Editing a nanobody against a Spo0A homolog

The target is the stage 0 sporulation protein A homolog from Pseudobutyrivibrio, possibly a single domain of it: MGKTVLVVDDSRFMRAVVKNEVERNGCTVIGEADCSDGAVVKYKELRPDIVTMDITMTVDGHTVGRSSNGIDAIKQIKEFDPDAKILVVSAMGQKCYVIEAIEAGAKDFVIKPFDEVRFAEALAHFT

The starting nanobody, numbered sequentially along its chain, is: QVQLVESGGGSVQAGGSLRLSCAASGYTGSNSASAWFRQAPGKGDERVAVIFTDGGYTNYADSVKGRFTISQDNAKNTVYLQMNSLKPEDTALYYCASEDIDSSDDYRDNWGQGTQVTVSS

The predicted pose of the binder on its target:
């Protein structure tokens, strides 16, 4: 049976793109969240097998390259469920945030822009 | 303020072709990706095709691979969807979207209102 996925990104555009890639790889998207707090709530409610997590999400339209709301969500999810499987989806140029996310407990990462091969390779680490 | 306006929709018989256009106005050139979506009656949104501005990478829904082609003309700030070998199941409201990156690395979505495509058997 395919894995279940929670997709987290503040961009509706990117959530739709990620959903397509996840489903192409045999997974099922069972929820979406557009912010850090929403991701934690949805994780606890849905208990997905995998979370895809954008690490920089705007709260009120001015999270200016400095906030890493996704890292806070990773920490909270890992505190709730130490076995949580989290794949970071990040923009180019965010190396320090990716390192922090991995240190917070994320399992792997994918950098935008990505093709179907790169995304499939990243998901394979979760199976 | 960026506005996206779709055109080129209409009615066509199965096997036919249509070319959709998505024209952006107010656009500054900070676009990172553009996509076409569709919504068929009684169904959720489906991402049909995406094109990333850097590198020109494209990706398609499996249901349209080999039949649809997304392209863009940056000089005209326009994204196209060439739809060939149309089937009745392609009937939907087609709308475009774009994602911009501002100077602070924040992503912003823009969404069009859509153009109707109806494919009869």
């Amino acid at each position: 049976m395919g894995k279940t996925v929670l997709v987290v990104d503040d961009s509706r555009f990117m959530r739709a793109v990620v959903k397509n890639e996840v489903e192409r790889n045999g997974c099922t998207v069972i929820g979406e969240a557009d912010c850090s707090d929403g991701a934690v709530v949805k994780y606890k409610e849905l208990r997905p097998d995998i979370v895809t997590m954008d690490i920089t999400m705007t709260v009120d339209g001015h999270t200016v390259g400095r906030s890493s709301n996704g890292i806070d969500a990773i920490k909270q999810i890992k505190e709730f469920d130490p076995d949580a499987k989290i794949l970071v989806v990040s923009a180019m140029g965010q190396k320090c945030y990716v390192i922090e996310a991995i240190e917070a407990g994320a399992k792997d990462f994918v950098i935008k822009p990505f093709d179907e091969v790169r995304f499939a390779e990243a998901l394979a680490h979760f199976t | 303020q960026v506005q996206l306006v779709e055109s080129g929709g209409g009615s066509v018989q199965a096997g036919g072709s249509l070319r959709l256009s998505c024209a952006a106005s107010g656009y500054t050139g900070s676009n990172s990706a553009s996509a076409w979506f569709r919504q068929a009656p009684g169904k959720g949104d489906e991402r049909v095709a995406v094109i990333f501005t850097d590198g020109g990478y494209t990706n398609y829904a499996d249901s349209v691979k080999g039949r649809f082609t997304i392209s863009q003309d940056n000089a005209k700030n326009t994204v196209y969807l060439q739809m060939n070998s149309l089937k009745p199941e392609d009937t939907a409201l087609y709308y475009c979207a774009s994602e911009d990156i501002d100077s602070s690395d924040d992503y912003r979505d823009n969404w069009g209102q859509g153009t109707q495509v109806t494919v009869s058997s």

All structures and effects on binding described here are computed estimates that have not been tested by experiment.

The first candidate carries R108K, and it is predicted to bind about as well as the starting design, which serves as the baseline. The binder's R108 lies in CDR3, the third binding loop, and makes no steady contact with the target. Lysine keeps the positive charge and makes none either, so there is little to gain or lose in this pose. The baseline stays as it is.

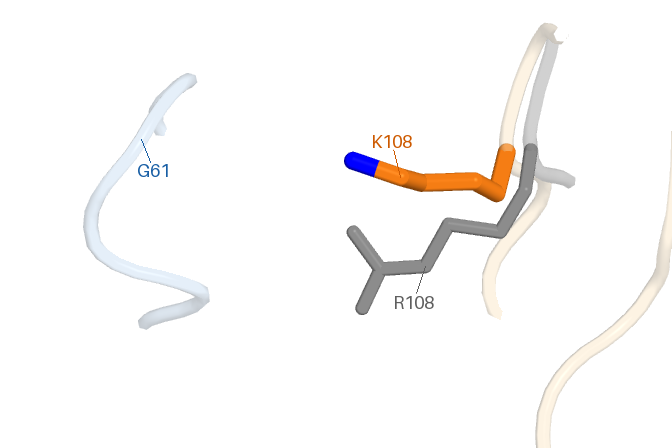
R108K near target G61, with the old side chain in gray, the new one in orange and target residues in blue. Here and below, any dashes link polar atoms that lie close in one sampled model; only those that persist from model to model count as bonds in the text.

With S34M, the modeled binding is just like that of the baseline. The binder's S34, in CDR1, only grazes the target's F13, and the longer, more hydrophobic methionine does no more. Extra nonpolar surface generally helps only when it can be buried against something. The edit is not kept.

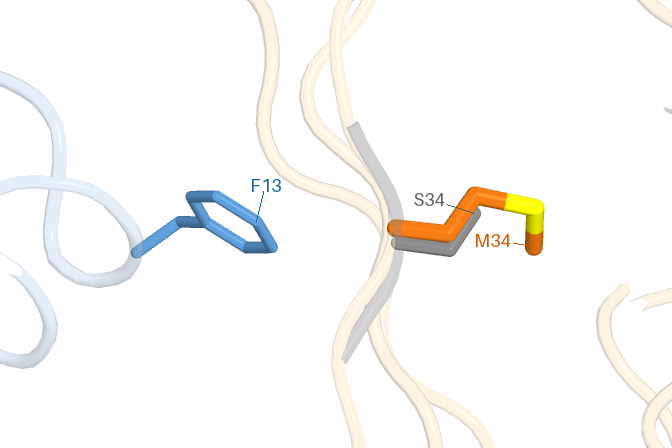
S34M beside target F13.

The pair D54L and A97W compromises predicted affinity. In the baseline, the binder's D54 in CDR2 brushes the target's P113, while its A97 in CDR3 packs against the target's F13. The candidate has no reliable pose, so its new contacts cannot be read. A tryptophan may crowd the space that alanine leaves for the F13 ring, but the two edits cannot be judged separately. Both are dropped.

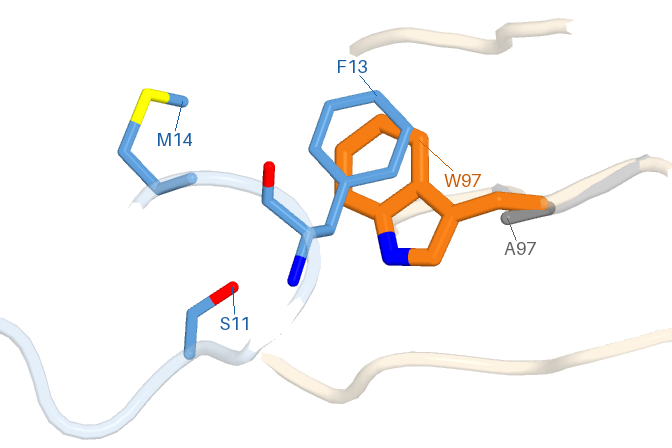
A97W with target S11, F13 and M14, the candidate overlaid on the baseline pose.

Set against the baseline, the candidate with S34M and D106N is expected to bind about the same. The binder's M34 again skims the target's F13. In CDR3, D106 has glancing contact with the target's T63, V64 and G65, and the neutral asparagine retains only the touch on T63. Elsewhere, the binder's E99 picks up packing against the target's M14. These small changes yield no clear benefit, and the baseline stands.

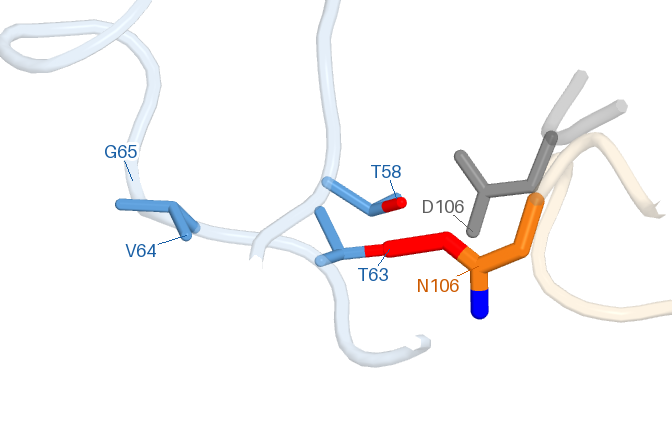
D106N with target T58, T63, V64 and G65.

As for V50T, D106E and Y107W together, the model has this binder holding the target more loosely. Beforehand, the binder's V50 in CDR2 packs against the target's F13, D106 lies lightly on the T63 to G65 stretch, and Y107 in CDR3 rests on the target's A91. Afterward, the complex cannot be placed with confidence. Threonine brings a hydroxyl to a nonpolar contact and the other two edits add bulk, so any of them could be responsible. None is kept.

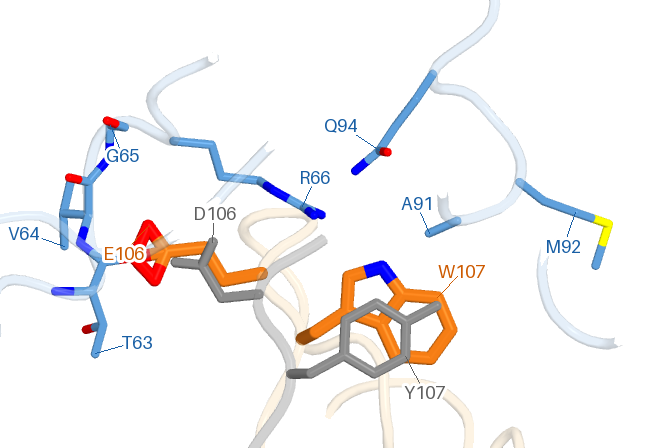
D106E and Y107W with target T63 to R66, A91, M92 and Q94.

Combining V50A with N59E lowers predicted affinity. Alanine shortens the binder side chain that packs against the target's F13. Glutamate replaces the binder's N59, a CDR2 residue that hydrogen bonds to both E21 and R24 on the target. No dependable pose emerges. An amide can donate a hydrogen bond to an acid and accept one from an arginine, whereas glutamate would face a like charge in E21. That clash or the lost packing could explain the result, and the baseline is retained.

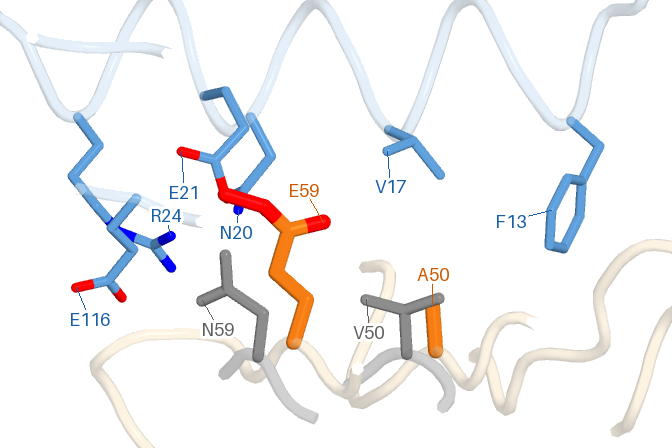
V50A and N59E with target F13, V17, N20, E21, R24 and E116.

The candidate with S34Y, D106N and D109P is predicted to bind more weakly than the baseline. The binder's positions 34 and 106 barely reach the target, but D109 in CDR3 is closely engaged. It hydrogen bonds to the target's S11 and to the backbone of R12 and F13, and it packs against S11 and F13. The candidate's pose is too uncertain to interpret. Proline has no side-chain group to make those bonds, which makes it a likely culprit, although the large tyrosine could also matter. The edits are discarded.

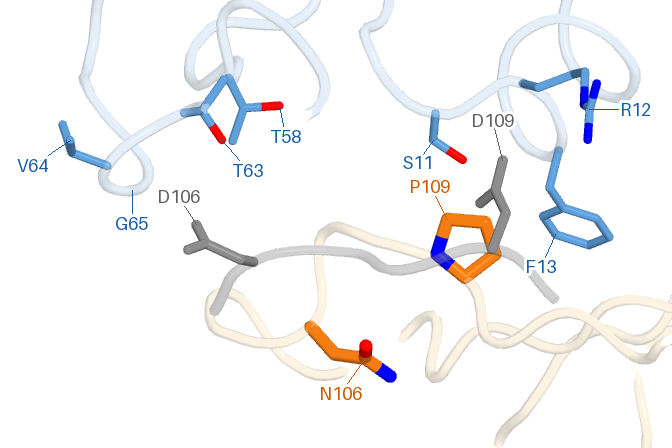
D109P and D106N with target S11 to F13, T58 and T63 to G65.

With D109N alone, the binder is modeled to hold the target more loosely. Asparagine is nearly the same size and shape as aspartate, yet the bonds to the target's S11, R12 and F13 give way to a complex with no trustworthy pose. R12 and F13 begin a helix, where exposed backbone NH groups make a favorable site for a negative charge. The binder's D109 probably caps this helix end, a job that a neutral amide does less well. The aspartate stays.

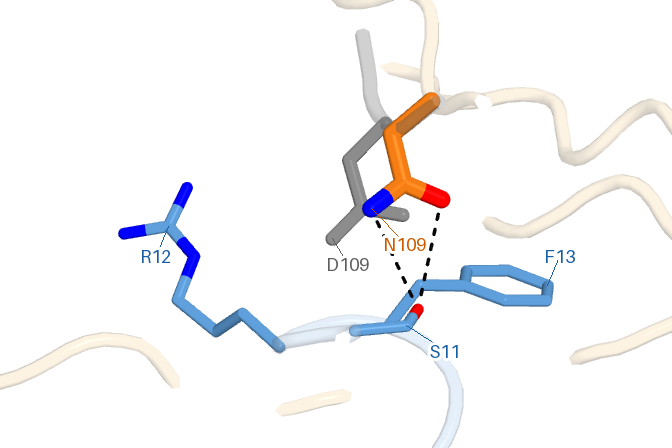
D109N with target S11, R12 and F13.

Together, A33P, D54K and D109R reduce predicted affinity. In the baseline, the binder's A33 in CDR1 packs against the target's F13, its D54 grazes P113, and its D109 bonds to the start of the helix. The model finds no convincing placement for the candidate. Arginine would bring a positive charge to a site that seems to want a negative one, though the proline and the other charge reversal may contribute. All three are dropped.

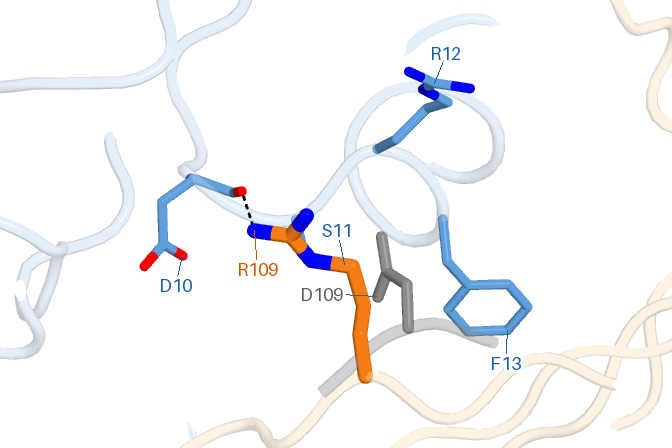
D109R with target D10, S11, R12 and F13.

Next to the baseline, the E99H candidate is expected to bind more tightly. The binder's E99, in CDR3, hydrogen bonds to the target's S11 and packs against F13. Histidine preserves both interactions and adds packing against M14, and the pose shifts. Its ring plausibly suits this spot because it offers a polar nitrogen to the serine and a flat face to the hydrophobic residues. Shedding a negative charge may help too, since an M14 contact appeared earlier with glutamate and brought no clear gain. E99H becomes part of the baseline.

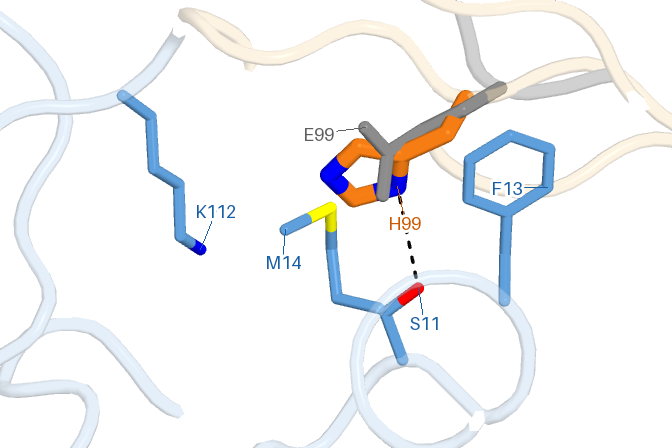
E99H with target S11, F13, M14 and K112.

For A35R, A97E and D105G, the prediction is much looser binding. The binder's A35 in CDR1 and A97 in CDR3 both pack against the target's F13, while D105 has no steady contact. The candidate lacks a credible pose. Two long, charged side chains probably fit badly where small methyl groups met an aromatic ring, although glycine could also loosen CDR3. The baseline is unchanged.

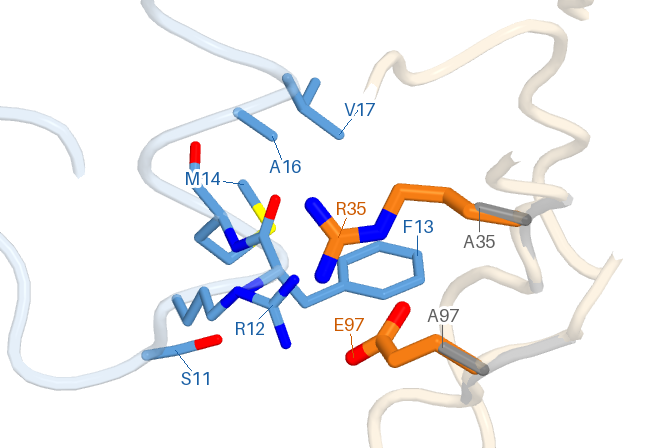
A35R and A97E with target S11 to M14, A16 and V17, the candidate overlaid on the baseline pose.

R108K, now made on the baseline containing H99, boosts predicted affinity. In this shifted pose, the binder's R108 forms salt bridges with the target's D9, D10 and D54, but also sits close to the target's positively charged K112. Lysine makes no steady contact. Relief from repulsion may play a part, but the contacts do not really explain why giving up salt bridges should help. The same edit was neutral earlier, which shows that an edit's value can depend on its background. K108 is carried forward.

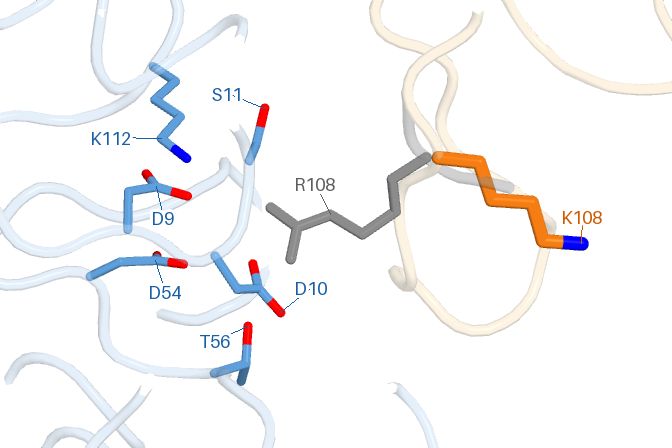
R108K with target D9, D10, S11, D54, T56 and K112.

The D106G candidate and the baseline are predicted to bind about equally. Neither aspartate nor glycine at this binder position contacts the target steadily. Farther away, the binder's Y57 gains packing against the target's V17, while N59 loses its hydrogen bond to E21 and Y60 loses its backbone hydrogen bond to R24. These changes may roughly cancel, and the edit is not adopted.

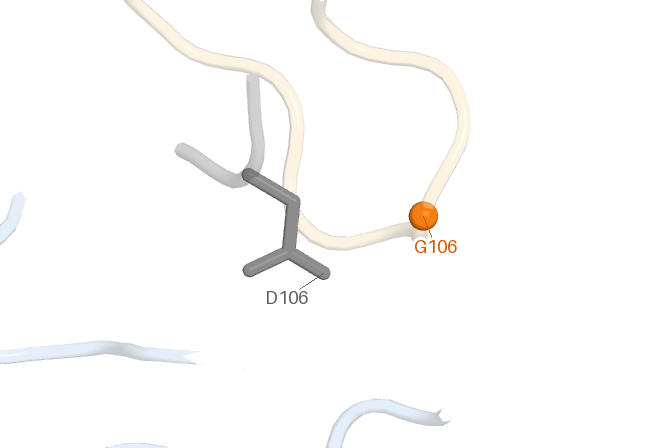
D106G, shown without target residues, with the baseline binder overlaid on the candidate's pose.

With F52W and G55A, both in CDR2, the binder is computed to hold the target more tightly. The binder's F52 packs against the target's P113, whereas tryptophan spreads across M14, P113 and F114. Position 55 goes from no steady contact to a light touch on P113, and the pose shifts again. The wider ring seems well matched to this hydrophobic patch, but alanine could also help by stiffening the loop, so the gain belongs to the pair. Both edits join the baseline.

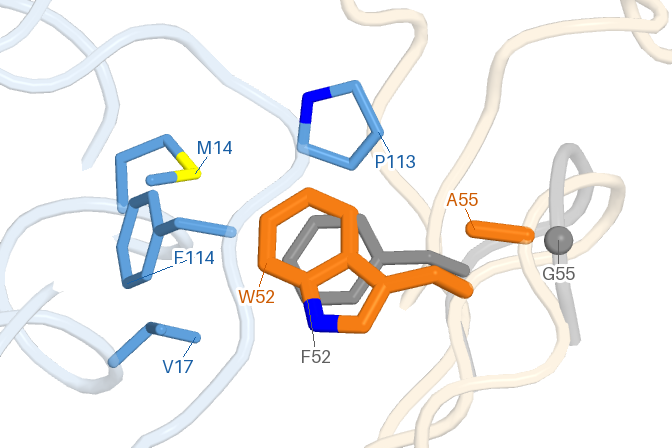
F52W and G55A with target M14, V17, P113 and F114.

The combination of S34M, Y57I and S98K raises predicted affinity. The binder's positions 34 and 98 merely skim the target's F13, both before and after. In CDR2, Y57 packs against the target's F114 and D115, and the smaller isoleucine lies against P113 and D115 instead.

The pose moves as well. The binder's framework residue R47 gains a salt bridge with the target's E21, W52 trades packing on F114 for K112, and Y107 gains a hydrogen bond to the backbone of D10, while D109 loses its packing on S11. The benefit may come from this reseating of the whole binder and cannot be assigned to one edit. All three are carried forward.

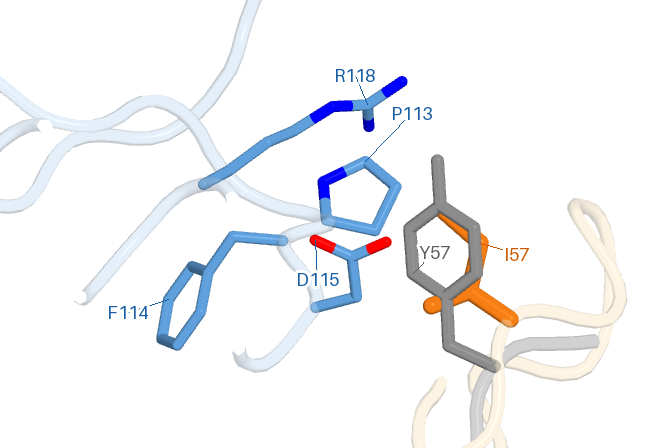
Y57I with target P113, F114, D115 and R118.

Compared with the baseline, the D109F candidate is predicted to bind far more weakly. The binder's aspartate hydrogen bonds to the target's S11 and to the backbone of R12 and F13, while phenylalanine makes no steady contact at all. The losses spread: the binder's Y107 gives up its bond and packing with the target's D10, and N59 loses its bond to R24. As with asparagine, this suggests that the carboxylate anchors the pose. D109 is retained.

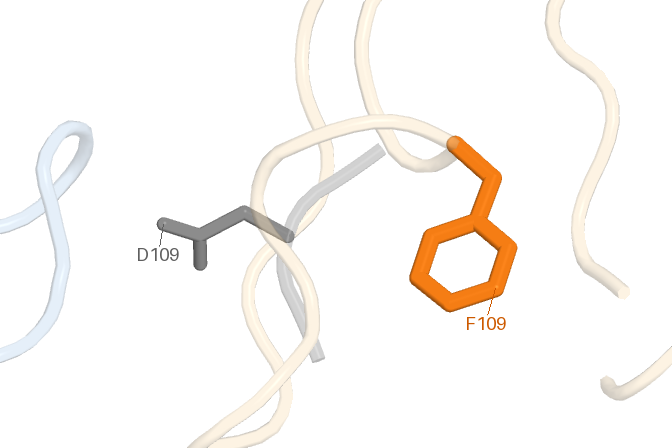
D109F, shown without target residues, with the baseline binder overlaid on the candidate's pose.

For A35R, I57L and A97S, the modeled binding is much looser. In the baseline, the binder's A35 and A97 pack against the target's F13, and I57 rests on P113 and D115. The candidate cannot be docked with any assurance. Leucine and serine are modest changes, so the bulky, charged arginine is the leading suspect. It appears in both candidates edited at position 35, although never alone. These edits are dropped.

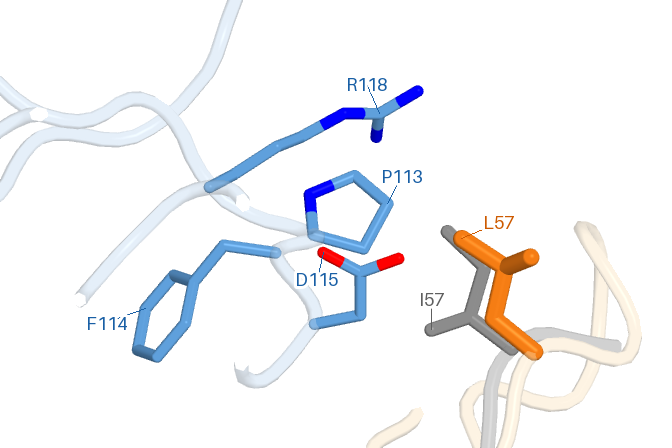
I57L with target P113, F114, D115 and R118, the candidate overlaid on the baseline pose.

The best design overall carries S34M, F52W, G55A, Y57I, S98K, E99H and R108K. It is predicted to bind far better than the starting nanobody, with a moderately confident modeled interface.

Its sequence is: QVQLVESGGGSVQAGGSLRLSCAASGYTGSNSAMAWFRQAPGKGDERVAVIWTDAGITNYADSVKGRFTISQDNAKNTVYLQMNSLKPEDTALYYCAKHDIDSSDDYKDNWGQGTQVTVSS

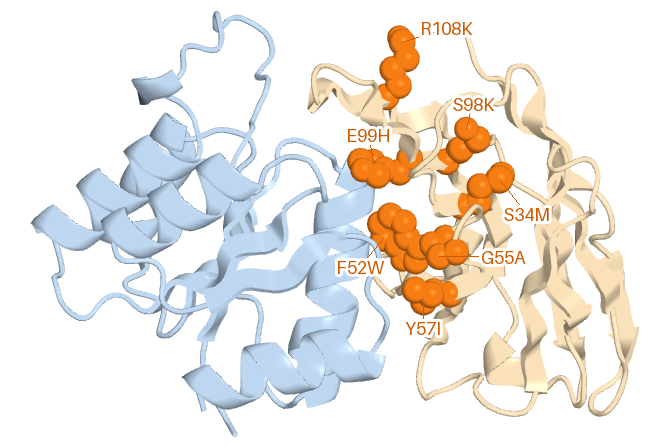
The whole final complex, with the target in pale blue, the binder in pale orange and side chains that differ from the start as orange spheres.

The predictions favor a binder built around the target's F13 and the start of its helix. The binder's A33, A35 and A97 leave room for that ring, while the framework residues F37 and W111 pack against it. The clearest requirement is aspartate at binder position 109, bonding to the target's S11 and the backbone of R12 and F13. Beside it, histidine at 99 is favored over glutamate, combining a hydrogen bond with packing on F13 and M14.

Around the target's P113, the favored designs present a broad aromatic side chain at binder position 52, together with alanine at 55 and isoleucine at 57. Polar partners complete the modeled interface: the binder's D45 meets the target's R12, R47 and N59 meet E21, N59 and D62 meet R24, and K65 meets E116. In CDR3, Y107 engages the target's D10 and S11, and D105 bonds to Q94. Most of these were never varied alone, so their individual worth is uncertain. With H99 in place, lysine is favored over arginine at 108.

The predictions argue most firmly against replacing D109, even with asparagine. With less certainty, because the edits came in groups, they also argue against large or charged side chains at 35 and 97, a smaller or more polar residue at 50, and an acid at 59 facing the target's E21.